Changes to an antibody Fv against a Xenorhabdus phosphopantetheine-binding protein

The target is a phosphopantetheine-binding protein from Xenorhabdus, or possibly one domain of it: QETSFARESYVAPEGEVEEQMAALWSALLGIGQVGRHDDFFALGGHSLRAIRLINLVQQHFAVHIELSRLFRHSTLTDFSRQVLLAVLTNEFNSDELNELVSTRGENYE

The starting Fv, numbered sequentially along each chain: VH: EVQLVQSGAELKKPGESLKISCKASGYRFTNYAMVWVRQMPGEGLEWMGSIYLLISEIRYSLSFEGRVTFSVDKSTTTAYLQWSSLKVSDSAIYYCARRPGRRTDQDALDPWGQGTLVTVSS VL: DIVMTQSPSSLSASVGDRVTITCRASQSIGSYLNWYQQKPGKAPKVLIYAASNLQSGIPSRFSGSGSGSHFTLTISSLQPEDFATYYCQESKSYMTITFGQGTKVEIK

Here is the predicted structure of the unmutated complex.
């Protein structure tokens, strides 16, 4: 059960990648609820945990992600977008990527 | 063991609804696409569409759009194929298959479910 | 859309024969082509992926070749258990899938 303060600032993860990412952060950081605007480092993610997270994410999603992506995109939603982009670039050709990005990308839904 | 196990054969009448299932096990269900394939009696394999679980994207072939609905239950790792109103021409064997994708060395459909025979007759 | 055309549609051959099945794509698909075997009453199974790579557990008498728009599946010495229908499938697009119409191989 989370505190009333944490619950009041909480915005639920949106979409499958954010939902899975929130579960990974929750397990790694030992916290019960991770909102989409939570910052990994503000939640107690230090450098060793960041390295651990990158390893978990690469294994879980079968992608390569540079550690610097987490430092530069440290909220759940922003980091999840980086992971999603890595998945998309591995799976889809250029025409398919253009279609997916224009309808689902940065903020298109 | 990576497996797809489909629900049993169905004998239905025209106009009835039907939902058949494909239970996945042995892999991370949401990280790979699921594909539905129809095979009419004596005919070849026909792609019906795909569910791209990680990105919550469904693509139907033009022949099946509006005629079937794909859905999933992530908690039971089960994919579903559904008709709201069956026709005699829906009589066929229906397969589910996993598409591993280009993130792996092998992108062919593997494994396949054992198939579900649907017979629609008046 | 990509159209995949197999030939022949069917053939009869004797045990020990060399069998060749062709698959043509309506546009270049690089090496993004898979071959499947389907025996009566069973689901298809992968034989060859990426045009020429033999799937684990498949006998070495099966081989695939080709790139671009013309591909072949070869069975170097037909065995009784090879009675089946064979399908090619393009995998150039991840969002769409196209199968060839199939080639039925019958044992004399």
């Amino acid at each position: 059960q989370e505190t009333s303060f944490a619950r009041e600032s909480y915005v639920a993860p949106e979409g499958e990648v954010e939902e899975q990412m929130a579960a990974l952060w929750s397990a790694l950081l030992g916290i019960g609820q991770v909102g989409r605007h939570d910052d990994f480092f503000a939640l107690g993610g230090h450098s060793l945990r960041a390295i651990r997270l990158i390893n978990l994410v690469q294994q879980h999603f079968a992608v390569h992600i540079e550690l610097s992506r987490l430092f530069r995109h440290s909220t759940l939603t922003d980091f999840s977008r980086q992971v999603l982009l890595a998945v998309l670039t591995n799976e889809f050709n250029s025409d398919e990527l253009n279609e997916l990005v224009s309808t689902r990308g940065e903020n298109y839904e | 063991e990576v497996q797809l196990v489909q629900s049993g054969a169905e004998l239905k009448k025209p106009g009835e609804s039907l939902k058949i299932s494909c239970k996945a096990s042995g892999y991370r269900f949401t990280n790979y696409a699921m594909v539905w394939v129809r095979q009419m009696p004596g005919e070849g394999l026909e792609w019906m569409g795909s569910i791209y679980l990680l990105i919550s994207e469904i693509r139907y072939s033009l022949s099946f759009e509006g005629r079937v609905t794909f859905s999933v239950d992530k908690s039971t790792t089960t994919a579903y194929l559904q008709w709201s109103s069956l026709k005699v021409s829906d009589s066929a064997i229906y397969y589910c298959a996993r598409r591993p994708g280009r993130r792996t060395d092998q992108d062919a459909l593997d494994p396949w479910g054992q198939g579900t025979l649907v017979t629609v007759s008046s | 859309d990509i159209v995949m055309t197999q030939s022949p549609s069917s053939l009869s051959a004797s045990v020990g024969d060399r069998v060749t099945i062709t698959c043509r794509a309506s546009q270049s698909i690089g090496s993004y082509l898979n071959w499947y075997q389907q025996k009566p009453g069973k689901a298809p199974k992968v034989l060859i992926y990426a045009a020429s790579n033999l799937q684990s557990g498949i006998p070495s008498r099966f081989s695939g070749s080709g790139s671009g728009s013309h591909f072949t599946l070869t069975i170097s010495s037909l065995q009784p258990e090879d009675f089946a229908t064979y399908y090619c499938q393009e995998s150039k697009s991840y969002m769409t899938i196209t199968f060839g119409q199939g080639t039925k191989v019958e044992i004399k």

Every structure here is predicted, and every verdict on binding is computed from those structures rather than measured.

The first trial puts arginine in place of light-chain Tyr94, in CDR-L3, and the predicted affinity is about the same. Like tyrosine, arginine lies against the target's Glu91 and Phe92 and keeps a backbone hydrogen bond to Glu96. It adds a salt bridge to Glu91, and heavy-chain Arg103 forms one with Glu96, but heavy-chain Ile55 loses touch with the target's Phe92, Leu100 and Arg104. Gains and losses may cancel, and the starting Fv remains the working design.

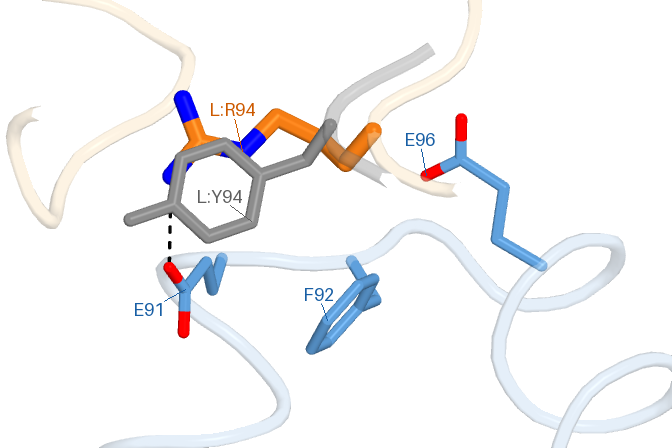
Arginine (orange) in place of light-chain Tyr94 (gray), with the target's Glu91, Phe92 and Glu96 in blue. Throughout, dashed lines are the polar contacts of just the one model drawn; only those that persist from model to model count as bonds in the text.

With glutamate in place of heavy-chain Leu54, in CDR-H2, the predicted hold on the target loosens sharply. Leucine sits against the target's Val17, Phe61 and Val87, a hydrophobic patch with nothing to compensate a buried carboxylate. The variant cannot be placed reliably on the target, probably because that nonpolar fit is spoiled.

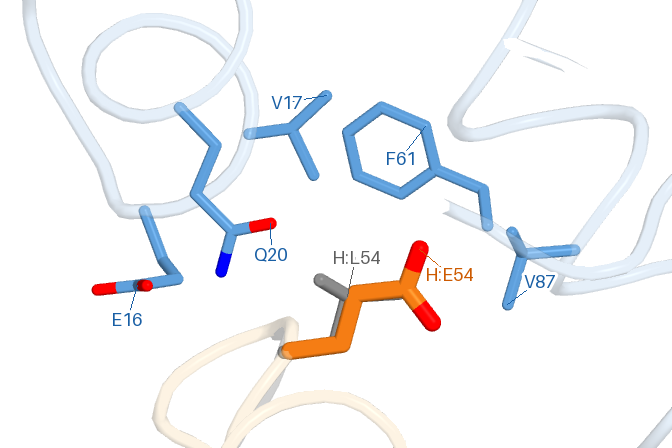
Glutamate in place of heavy-chain Leu54, overlaid on the earlier pose, near the target's Val17, Phe61 and Val87.

The variant with aspartate in place of light-chain Ser93, in CDR-L3, looks like a far worse binder than the working design in the prediction. Serine hydrogen-bonds to the target's Glu96. Aspartate would set one carboxylate beside another, and repulsion may be why no convincing complex emerges.

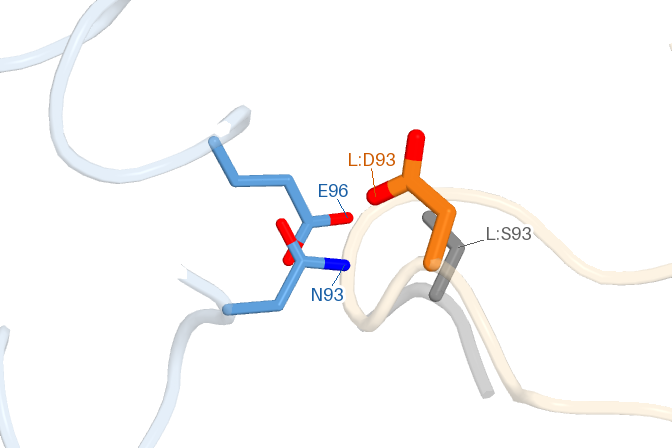
Aspartate in place of light-chain Ser93, overlaid on the earlier pose, with the target's Asn93 and Glu96.

Threonine in place of heavy-chain Arg102, in CDR-H3, raises a flag for a large predicted loss of affinity. Arg102 hydrogen-bonds to the target's Glu91 through its backbone, which threonine could also do, yet the variant has no dependable pose. That contact alone does not explain the result; arginine's reach or charge may matter.

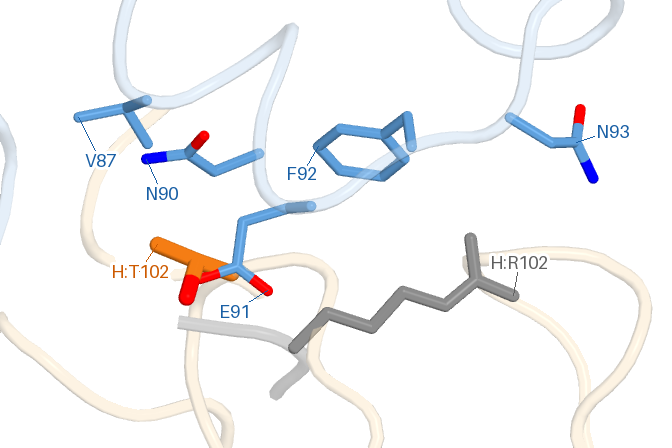
Threonine in place of heavy-chain Arg102, overlaid on the earlier pose, near the target's Asn90, Glu91 and Phe92.

With isoleucine in place of heavy-chain Leu54, the modelled grip becomes much weaker. Isoleucine is just as hydrophobic but branches closer to the backbone, and the model cannot settle on a binding mode. Taken with the glutamate result, this suggests that the target's Val17, Phe61 and Val87 need leucine's shape as well as its nonpolar surface.

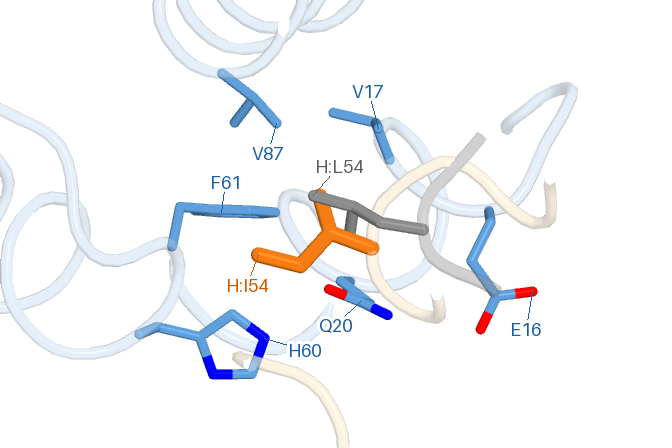
Isoleucine in place of heavy-chain Leu54, with the target's Val17, Phe61 and Val87.

The variant carrying aspartate in place of heavy-chain Asn31, in CDR-H1, is predicted to bind far less well than the working design. Asparagine hydrogen-bonds to the backbone of the target's His60, presumably donating from its amide. Aspartate is nearly the same shape but has no such donor and is negatively charged, either of which could explain why its placement is uncertain.

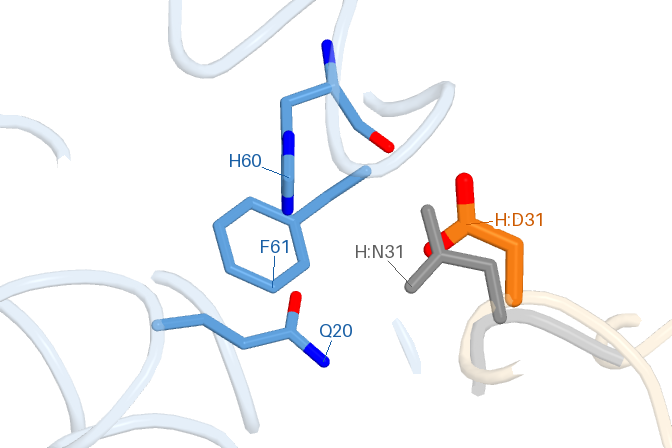
Aspartate in place of heavy-chain Asn31, overlaid on the earlier pose, with the target's Gln20, His60 and Phe61.

Aspartate in place of heavy-chain Arg28, also in CDR-H1, is flagged as a large loss in computed affinity. Arginine both rests against the target's His60 and hydrogen-bonds to it, whereas the variant yields no trustworthy complex. Aspartate is probably too short to do the same job, and it reverses the charge facing an acidic target.

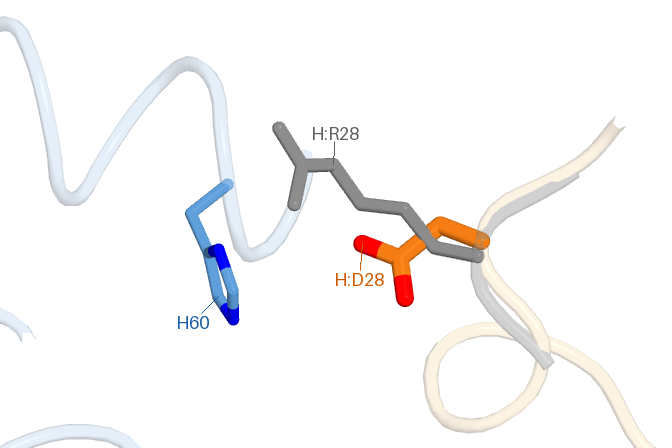
Aspartate in place of heavy-chain Arg28, overlaid on the earlier pose, with the target's His60.

With methionine in place of heavy-chain Arg103, in CDR-H3, the hold is expected to slacken greatly. This arginine lies along the target's Ala62, Val63, Val87 and Glu91, hydrogen-bonds to the Phe61 backbone, and engages Glu91 through both a salt bridge and its own backbone. Methionine offers a long nonpolar chain but no guanidinium. The pose becomes unreliable, suggesting that packing alone is insufficient, and the working design is still the starting Fv.

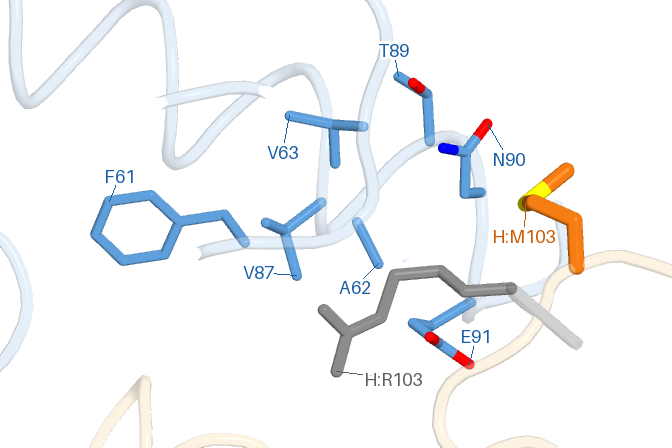
Methionine in place of heavy-chain Arg103, overlaid on the earlier pose, near the target's Phe61, Ala62, Val63, Val87 and Glu91.

The variant with histidine in place of light-chain Ser93 looks, by prediction, like a better binder than the working design. Serine's hydrogen bond to the target's Glu96 gives way to packing against that residue, while light-chain Met95 stops leaning on the target's Glu96 and Leu100. The ring may cover Glu96 more broadly without the repulsion aspartate would bring. Histidine enters the working design.

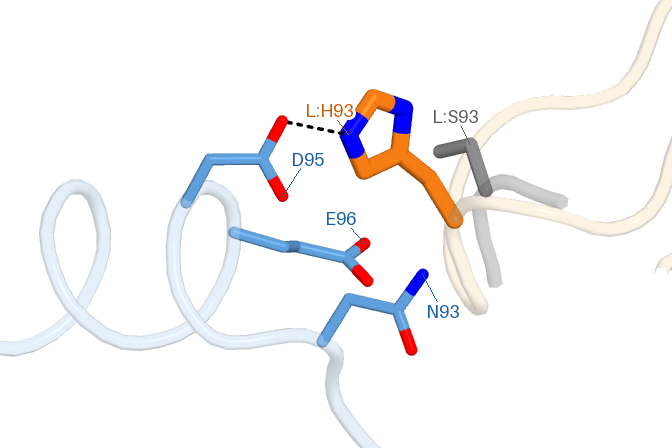
Histidine in place of light-chain Ser93, with the target's Asn93, Asp95 and Glu96.

Leucine in place of light-chain Met95, in CDR-L3, draws a flag for a steep drop in predicted affinity. Methionine now rests on the target's Phe92 and makes a backbone hydrogen bond to Glu96. Leucine could seemingly do both, but no credible pose results. Its branched side chain may fit poorly where flexible methionine can adapt, so methionine stays.

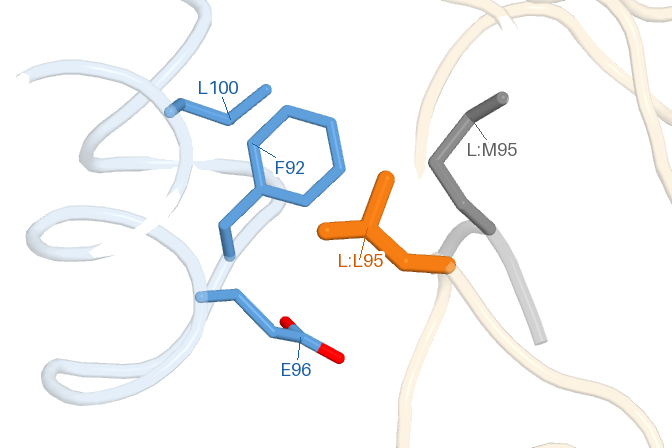
Leucine in place of light-chain Met95, with the target's Phe92, Glu96 and Leu100.

With aspartate in place of heavy-chain Gly101, in CDR-H3, the computed hold loosens drastically. Glycine only grazes the target's Glu91, so there is little direct contact to lose. The likelier trouble is a new negative charge beside that glutamate, and the variant finds no well-defined position on the target.

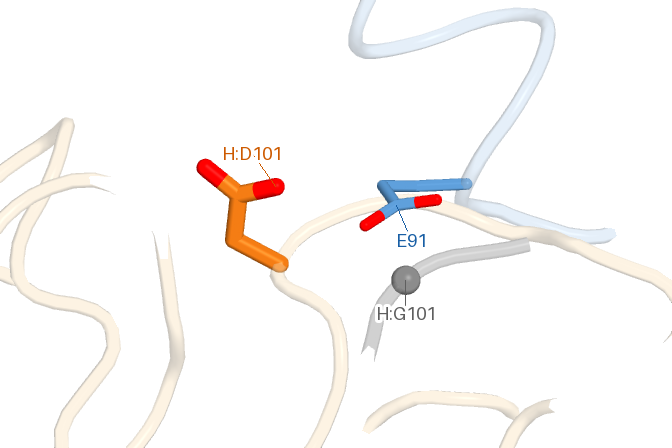
Aspartate in place of heavy-chain Gly101, overlaid on the earlier pose, with the target's Glu91.

The variant with alanine in place of heavy-chain Thr30, in CDR-H1, is predicted to bind better than the working design. Threonine hydrogen-bonds to the target's Glu16 and Gln20 and packs against Glu16; alanine keeps only the packing. The contacts do not account for the gain, though exposed hydrogen bonds often repay little more than the cost of displacing water. Alanine is carried forward alongside light-chain His93.

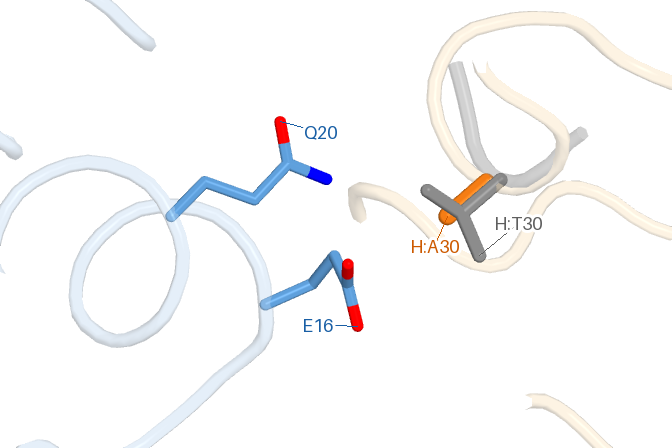
Alanine in place of heavy-chain Thr30, with the target's Glu16 and Gln20.

Arginine in place of light-chain Tyr94, now tried on this working design, is flagged as a predicted loss of affinity. It preserves tyrosine's contacts with the target's Glu91, Phe92 and Glu96, adding a salt bridge to Glu91 and a hydrogen bond to its backbone. Light-chain Met95 and heavy-chain Arg59 also gain packing. However, heavy-chain Arg102 and Arg103 each give up hydrogen bonding to Glu91, and Arg103 leaves the target's Val87. On both backgrounds, then, the new salt bridge seems to be paid for elsewhere, here perhaps through competition for Glu91. Tyrosine stays.

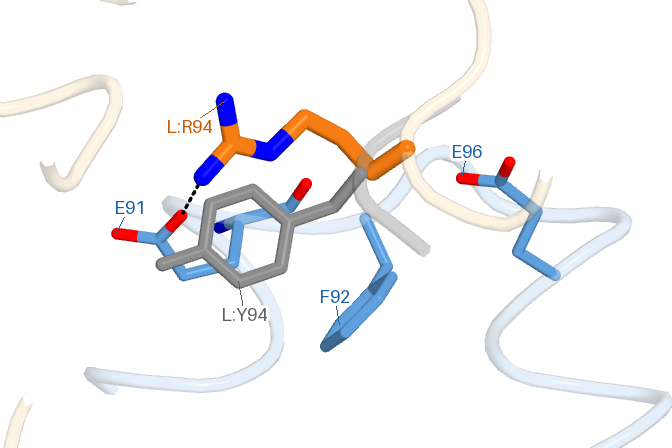
Arginine in place of light-chain Tyr94, with the target's Glu91, Phe92 and Glu96.

With arginine in place of heavy-chain Gly101, the predicted hold tightens. Where glycine hardly reached the target's Glu91, arginine packs against it, forms a salt bridge with it and hydrogen-bonds to the backbone of the target's Phe61. Heavy-chain Leu54 gains packing on Phe61, and Arg103 on the target's Asn90, while heavy-chain Tyr52, Ile55 and Arg59 lose contact with the target's Phe92, Leu100 and Glu99, respectively. Set against the aspartate result, this suggests that the position has room for a side chain and favors positive charge. Arginine joins the working design.

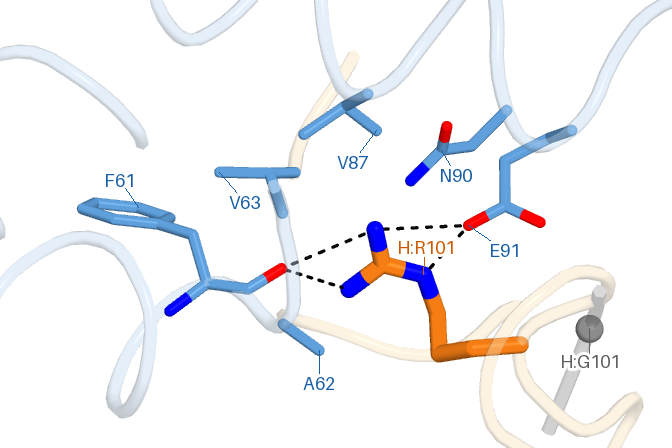
Arginine in place of heavy-chain Gly101, with the target's Phe61, Val87, Asn90 and Glu91.

The variant with histidine in place of heavy-chain Arg102 looks far weaker than the working design in the model. By now Arg102 packs on the target's Glu91 and hydrogen-bonds to it through both backbone and side chain, whereas histidine merely brushes Asn90 and Glu91. Packing shifts elsewhere: heavy-chain Tyr52 and Arg103 gain some, Ile55 trades the target's Leu84 for Leu100, and light-chain Tyr94 comes off Glu91. As with threonine, a shorter, largely uncharged side chain seems unable to stand in for arginine, which is kept.

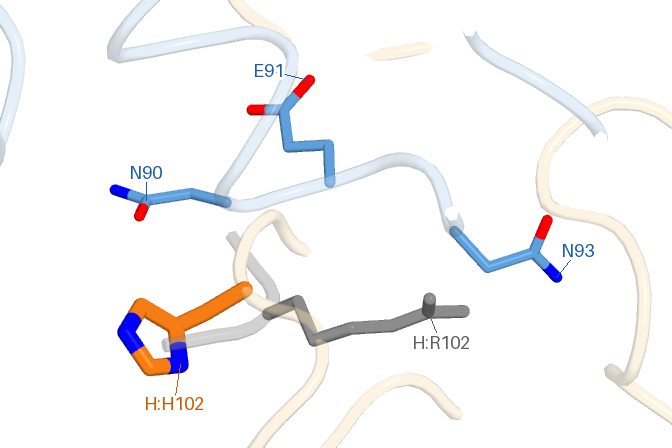
Histidine in place of heavy-chain Arg102, with the target's Asn90, Glu91 and Asn93.

The best design overall combines light-chain His93 with heavy-chain Ala30 and Arg101. Its interface is modelled with confidence, and it is predicted to bind far better than the starting Fv.

Its sequence is: VH: EVQLVQSGAELKKPGESLKISCKASGYRFANYAMVWVRQMPGEGLEWMGSIYLLISEIRYSLSFEGRVTFSVDKSTTTAYLQWSSLKVSDSAIYYCARRPRRRTDQDALDPWGQGTLVTVSS VL: DIVMTQSPSSLSASVGDRVTITCRASQSIGSYLNWYQQKPGKAPKVLIYAASNLQSGIPSRFSGSGSGSHFTLTISSLQPEDFATYYCQESKHYMTITFGQGTKVEIK

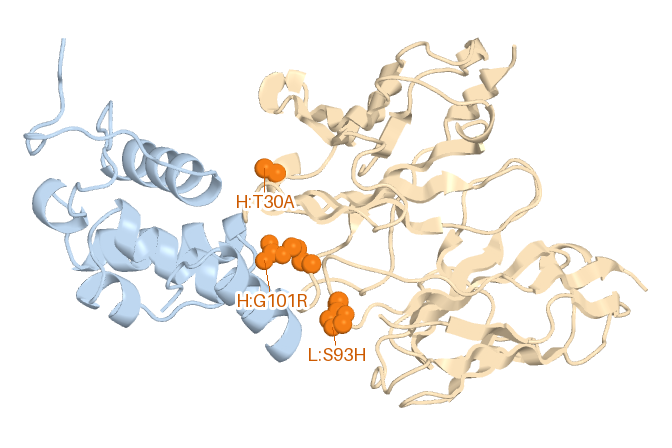
The final complex, with the target in pale blue, the binder in pale orange and the side chains that differ from the start as orange spheres.

The predictions favor a binder that meets this target's acidic surface with long, positive side chains, above all around Glu91. Heavy-chain Arg101 and Arg102 hold that residue in the final model. Heavy-chain Arg103 ends up only packing on the target's Asn90, although it could not be swapped for methionine in the starting Fv. At the target's His60, the preference is for the hydrogen-bonding side chains of heavy-chain Arg28 and Asn31.

The nonpolar contacts appear to depend on shape: heavy-chain Leu54 on the target's Val17, Phe61 and Val87, and light-chain Met95 with Tyr94 on Phe92. Heavy-chain Ile55, Glu57 and Lys74 also contribute contacts but were never varied. Beside the target's Glu96, the models prefer histidine at light-chain 93, and beside Glu16, a small alanine at heavy-chain 30, even though both give up hydrogen bonds.

The predictions argue against new acidic residues, which fared badly wherever they were tried, against shortening the interface arginines, and against assuming that similar hydrophobic residues are interchangeable. Nor do they reward every added salt bridge, since arginine at light-chain 94 makes one only while other contacts fall away.